# Mutational analysis of a minibinder against MltG

The target is the endolytic transglycosylase MltG from Peribacillus faecalis, and the sequence used may be one domain of the protein.

Target sequence: MGYELVEKESTNKEAINQETTPKKEETQTITPSESETYQFQIPTGMGSDDISRLLFENNIIEDADQFEIYLKDHDLAKKIQIGTYQLHKGMTFEEISDTITK

Starting binder sequence: NFMSSAEIVMFATQYIAENIALQIRNLLRELKDEGYFDEDELRADIREIAEDNLENARHLAPERQARIRRRVDVFVAEQIPDAIAELRRALYQ

Modelled complex:
Amino acid sequence: MGYELVEKESTNKEAINQETTPKKEETQTITPSESETYQFQIPTGMGSDDISRLLFENNIIEDADQFEIYLKDHDLAKKIQIGTYQLHKGMTFEEISDTITK
Amino acid sequence: NFMSSAEIVMFATQYIAENIALQIRNLLRELKDEGYFDEDELRADIREIAEDNLENARHLAPERQARIRRRVDVFVAEQIPDAIAELRRALYQ
């Protein structure tokens, strides 16, 4: 459970830096880089190589091979769970793997 | 409307089996990269994968957990020889 049920429009805030005080009362829960989420799906049949490649292609990580190495070194590839996850740019390999593994 | 007990067991079994298959695929990729494997160790690793995934059913009533386990055990018994054959083809063929 532990969900942030509030979805953020990822594009609205990057427009201009402006404080714009658009925070008006609606709870501005954002640090900009961490509040933008990207829905990442792991369907049946998607191996760790596919996951690493997709994370790289979606600019969540900068090196797919290094993420695969991280998963192997920590024995995490065999703990990856099928599901839908919220990820963002700037997550560390540890944060990503904690999200997608049991 | 509510899901039937049979639907709950079927859905949970499917989710668990799909995760087991995904995780076996990842394990086999790593073993192919290593260039060798031990059959008894592979069997133990696959059984560990299955046990870990059966924890996804811990919230269900014990009778449902038992039904899911029986179905998963059958699935795992089928997966093990296929995994061994795949590694043998990749490494020793």

All structures and binding outcomes here are computer predictions based on how a model rates the interface, and none is a measurement.

## The centre of helix 1 and its surroundings

The first mutant carries N19W in helix 1 of the binder. In the starting design, N19 packs against target Q81 and I82 and hydrogen bonds to the backbone of I82. The mutation is predicted to diminish binding sharply. The model cannot place this mutant on the target with confidence, so W19 has no contacts to interpret. Tryptophan is probably too large for a position so close to the target's main chain, and it is unlikely to reproduce the hydrogen bond of the small amide.

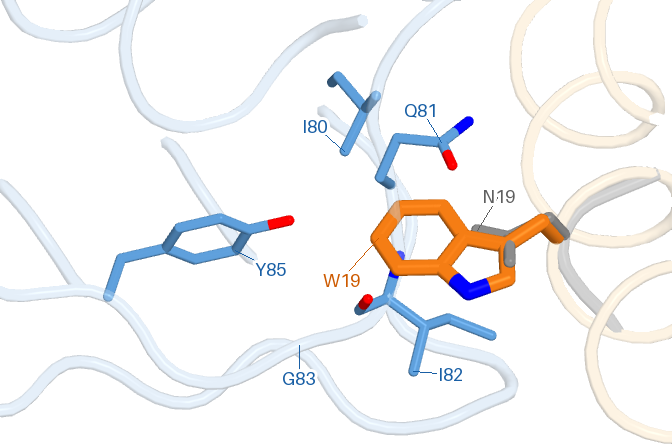
N19W laid onto the earlier design's pose near target I80, Q81 and I82, with the old side chain in gray, the new one in orange and target residues in blue. In every panel, a dashed line is a polar contact in that particular model; the text goes by what most predictions agree on, which may be fewer bonds.

The next mutant combines N26I in helix 1 with N56Y in helix 2. N26 lies against target G47, S48 and A77 and hydrogen bonds to the backbones of S48 and A77, while N56 hydrogen bonds to target Q81 and K102. Together, the mutations are predicted to diminish binding greatly, and again no reliable complex emerges. An isoleucine side chain cannot form hydrogen bonds, and tyrosine is much bulkier than asparagine. Either change could be responsible, and this mutant does not separate them.

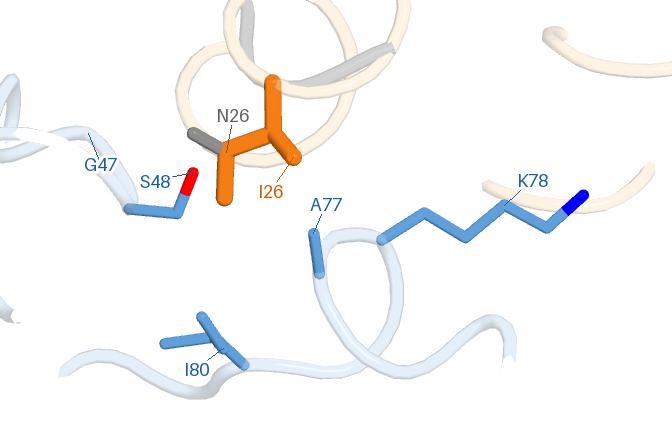
N26I laid onto the earlier design's pose beside target G47, S48 and A77.

A12G in helix 1 and R58A in helix 2 together alter residues that have no consistent contact with the target. This pair is predicted to boost binding, and the mutant becomes the working design, the best so far and the basis for further mutations. Neither G12 nor A58 makes a steady contact. Elsewhere, binder E34 gains a salt bridge with target K72, and binder D52 loses a backbone hydrogen bond to target K102. A small adjustment of the helices may be involved, but the contacts do not establish a cause or single out either mutation.

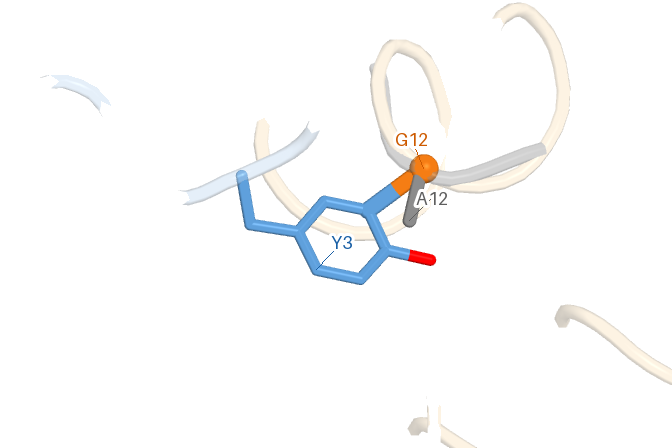
A12G near target Y3, with the old binder laid onto the new pose.

N19Y replaces the asparagine that rests on target Q81 and I82 and hydrogen bonds to the I82 backbone. The model predicts that it diminishes binding severely, and the working design is kept. As with tryptophan, the binding mode becomes uncertain. The hydroxyl of tyrosine can form hydrogen bonds, but it sits at the far end of a rigid ring. Both aromatic mutants suggest that this site needs a polar group on a short side chain.

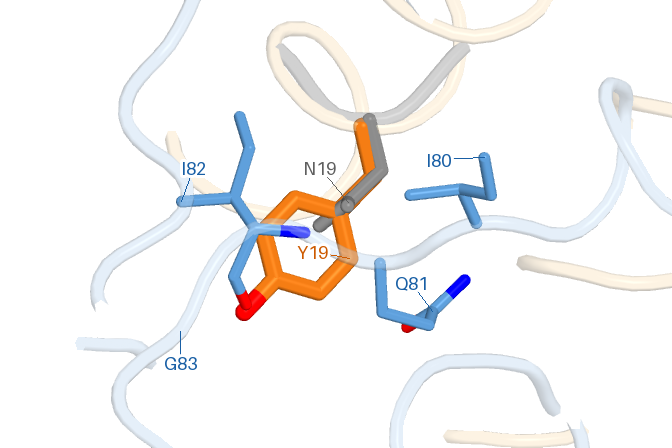
N19Y laid onto the earlier design's pose next to target I80, Q81, I82 and G83.

## Helix 1 along the target's loops

Y15V shortens a binder residue that hydrogen bonds to the backbone of target I82. Predicted binding is essentially unchanged, and the working design retains tyrosine. V15 makes no lasting contact with the target, so the hydrogen bond from Y15 appears dispensable. Bonds to the same target residue need not be equally valuable: this one may be near enough to the edge of the interface for water to replace it at little cost.

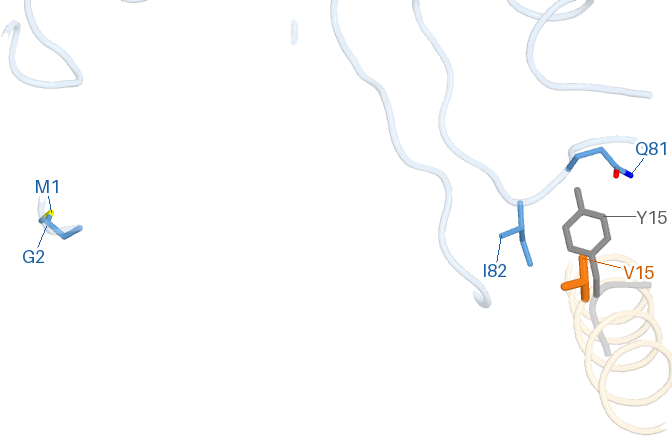
Y15V shown with target M1, G2, Q81 and I82.

In the working design, binder L22 packs against target M46, and the next mutant changes it to methionine. L22M is predicted to boost binding and is carried forward. M22 keeps the contact with M46 and also packs against target I80, Q81 and I82. Methionine is hydrophobic like leucine, but longer, unbranched and more flexible. It probably fits the largely nonpolar surface between these two target loops more completely.

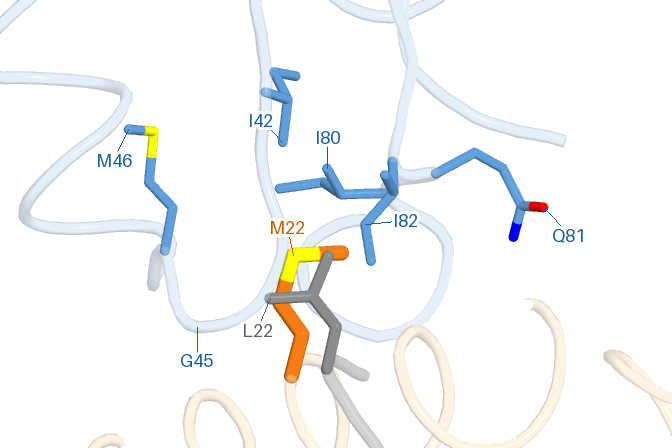
L22M among target I42, G45, M46, I80, Q81 and I82.

E18M places methionine one helical turn away, where binder E18 packs against target T44. Here the substitution is predicted to diminish binding, and it is not kept. M18 still rests on T44, so the contacts alone do not explain the loss. Threonine carries a hydroxyl, and a carboxylate may suit this polar setting better than a hydrophobic side chain does.

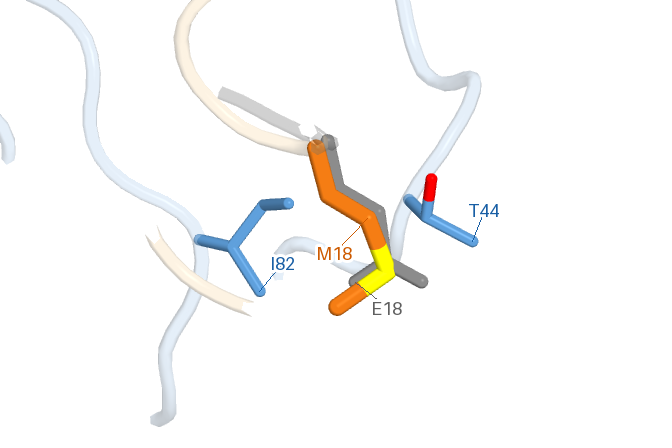
E18M beside target T44 and I82.

Binder Q23 packs against target K78 and K79 and hydrogen bonds to the backbone of I80. Its mutation to phenylalanine, Q23F, is predicted to diminish binding drastically, so glutamine stays. The model finds no dependable arrangement for the complex. The phenyl ring has no hydrogen bonding group and may crowd the loop. Covering a backbone polar group without supplying a partner is generally costly, which could account for the result.

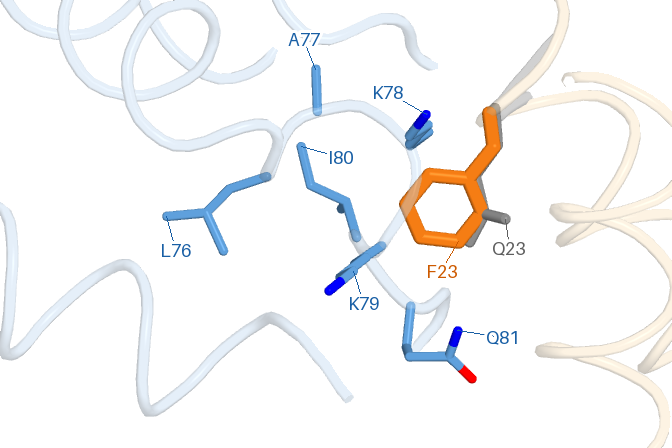
Q23F laid onto the earlier design's pose along target K78, K79 and I80.

## The polar flanks of the interface

E30Q removes the charge from a binder residue that packs against target K72, while keeping nearly the same shape. It is predicted to diminish binding and is set aside. Q30 only grazes target K72 and D75. Farther off, binder M22 gains packing on target I42, and binder N56 loses its hydrogen bond and packing with target K102. Although E30 forms no salt bridge in the model, its negative charge probably helps to hold this part of helix 1 near the positive lysine.

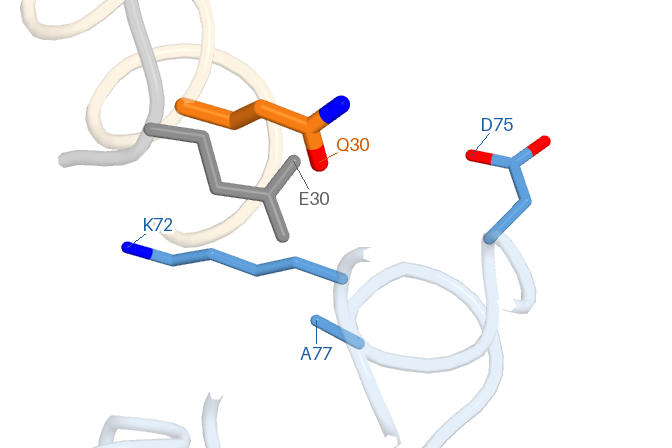
E30Q near target K72, D75 and A77.

In helix 2, E55D shortens an acidic binder residue that only brushes target K102. The model predicts no appreciable effect on binding, and the working design stays as it is. D55 makes similarly marginal contact with K102. With the charge preserved and little contact to lose, side chain length seems to matter little here.

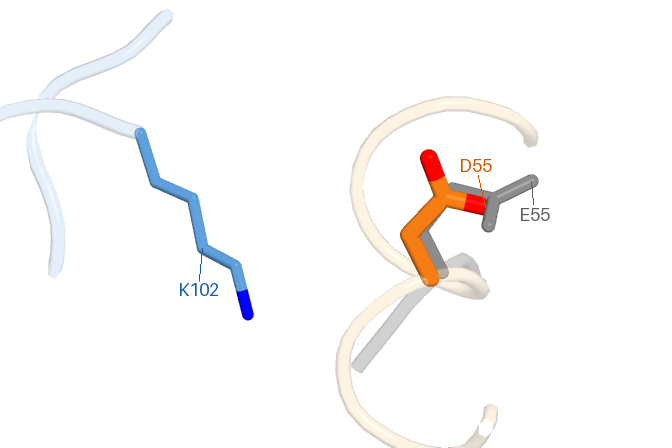
E55D next to target K102.

The following mutant pairs E18D with N56L. Binder E18 packs against target T44, and binder N56 hydrogen bonds to target Q81 and K102 while also packing against K102. The combination is predicted to diminish binding and is not adopted. D18 still packs on T44, but L56 only packs on Q81, with no hydrogen bonds. Binder N53 also loses its hydrogen bond to Q81, and M22 picks up contact with target I42. Loss of the polar network around Q81 is a plausible cause, although this mutant cannot apportion the effect between its mutations.

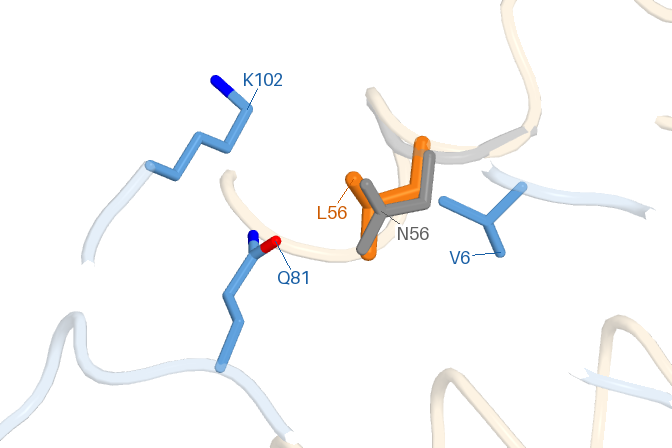
N56L near target Q81 and K102, with the old binder laid onto the new pose.

R29H changes a binder arginine that packs against target D49 and forms a salt bridge with target E68. Binding is predicted to stay about level, and the working design keeps arginine. H29 hydrogen bonds to E68 and no longer packs on D49. That hydrogen bond may be enough to stand in for the salt bridge, since ion pairs exposed to water often contribute only modestly.

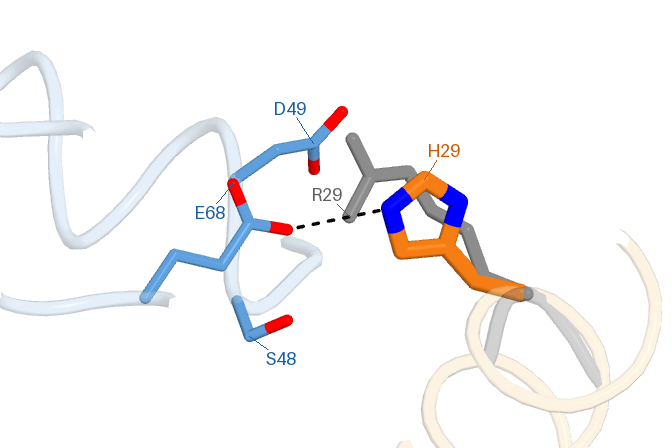
R29H with target S48, D49 and E68, the old binder laid onto the new pose.

Toward the end of helix 1, E34D shortens a glutamate that, in the current working design, makes only glancing contact with target K72. The mutation is predicted to boost binding and joins the working design. D34 forms a salt bridge with K72. Aspartate has fewer rotatable bonds than glutamate and may hold its carboxylate more steadily beside the lysine. Together with E30Q, this suggests that K72 favors well-placed negative charge.

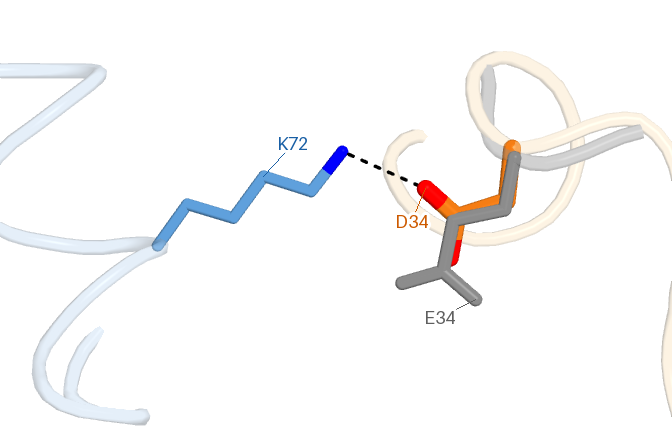
E34D beside target K72, with the old binder laid onto the new pose.

## Contacts with target T44 and K102

E18D is next made on its own, replacing the glutamate that packs against target T44. The model predicts that it boosts binding, and this mutant becomes the working design. D18 keeps the packing and adds a hydrogen bond to T44. The shorter side chain appears to put the carboxylate at a suitable distance, offering an interaction that methionine lacks. The result also points to N56L as the likely liability in the earlier pair, although that mutant did not contain E34D.

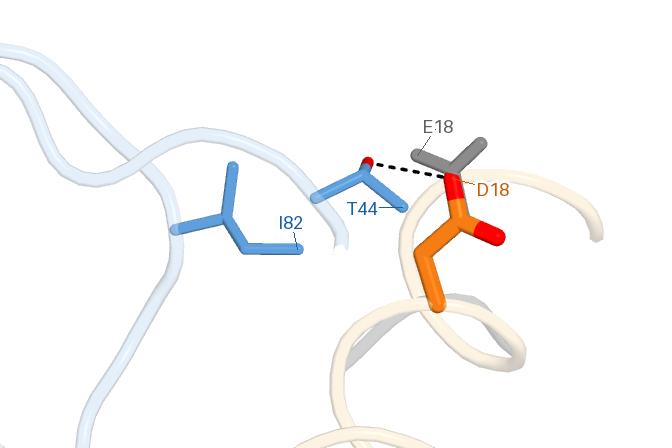
E18D alongside target T44 and I82.

E55S removes the charge from the binder glutamate that lies at the fringe of target K102. It is predicted to leave binding much as it was and is not carried forward. S55 hydrogen bonds to K102, and binder N56 gains packing against the same lysine. These contacts may simply offset the lost charge attraction, or they may be too exposed to matter. As with aspartate, the position appears tolerant of a small polar residue.

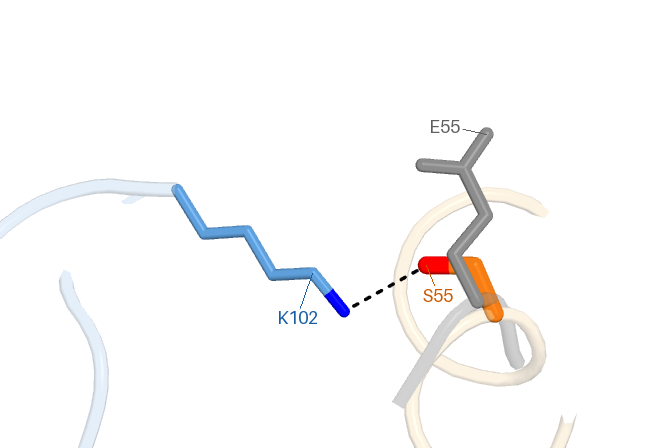
E55S near target K102.

N56Y, made alone, replaces the binder asparagine that hydrogen bonds to target Q81 and K102. It is predicted to diminish binding substantially, and the working design is unchanged. Y56 hydrogen bonds to Q81 and packs against it but loses K102. Binder D18 also loses its hydrogen bond to target T44, while M22 gains contact with target I42. The ring may shift the binder, and both tyrosine and leucine fail to link Q81 with K102 as asparagine does. N56Y could therefore explain much of the loss in the earlier mutant with N26I, leaving the separate effect of N26I unknown.

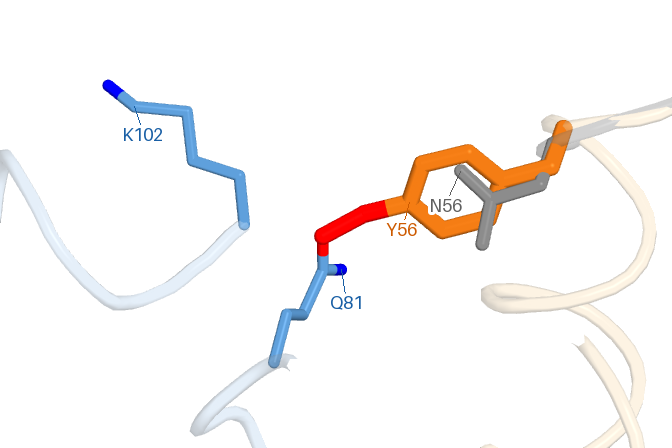
N56Y beside target Q81 and K102, with the old binder laid onto the new pose.

## The resulting complex

The best design overall carries A12G, E18D, L22M, E34D and R58A. It is predicted to bind far better than the starting design, and its interface is modelled with confidence.

Final binder sequence: NFMSSAEIVMFGTQYIADNIAMQIRNLLRELKDDGYFDEDELRADIREIAEDNLENAAHLAPERQARIRRRVDVFVAEQIPDAIAELRRALYQ

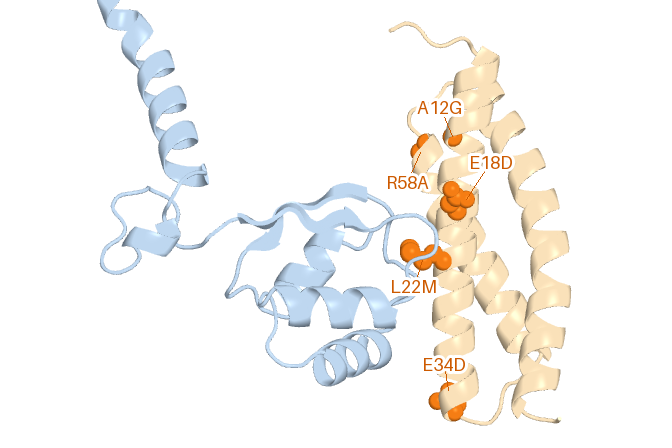
The whole final complex, with the target in pale blue, the binder in pale orange and side chains that differ from the start as orange spheres.

## What MltG favors in a binder

The predictions favor a helix that presents a hydrophobic side chain surrounded by closely fitted polar ones. At binder position 22, flexible methionine is preferred to leucine against target M46 and I80 to I82. Around it, the amides of N19 and Q23 hydrogen bond to the target backbone at I82 and I80. N26 does the same at S48 and A77, although it is never mutated alone. From helix 2, N56 links target Q81 and K102.

On the flanks, the predictions favor acidic binder residues: aspartate at 18 for target T44, and glutamate at 30 and aspartate at 34 for target K72. Positions 15, 29 and 55 tolerate the substitutions tried. Binder R25 pairs with target D50, D45 and I49 meet target K78, and N53 bonds to target Q81, but their importance is untested. G12 and A58 are favored as a pair for reasons that remain unclear.

The predictions argue most strongly against aromatic rings in place of the amides at binder positions 19, 23 and 56. They also disfavor methionine at 18, loss of the charge at 30 and, probably, leucine at 56.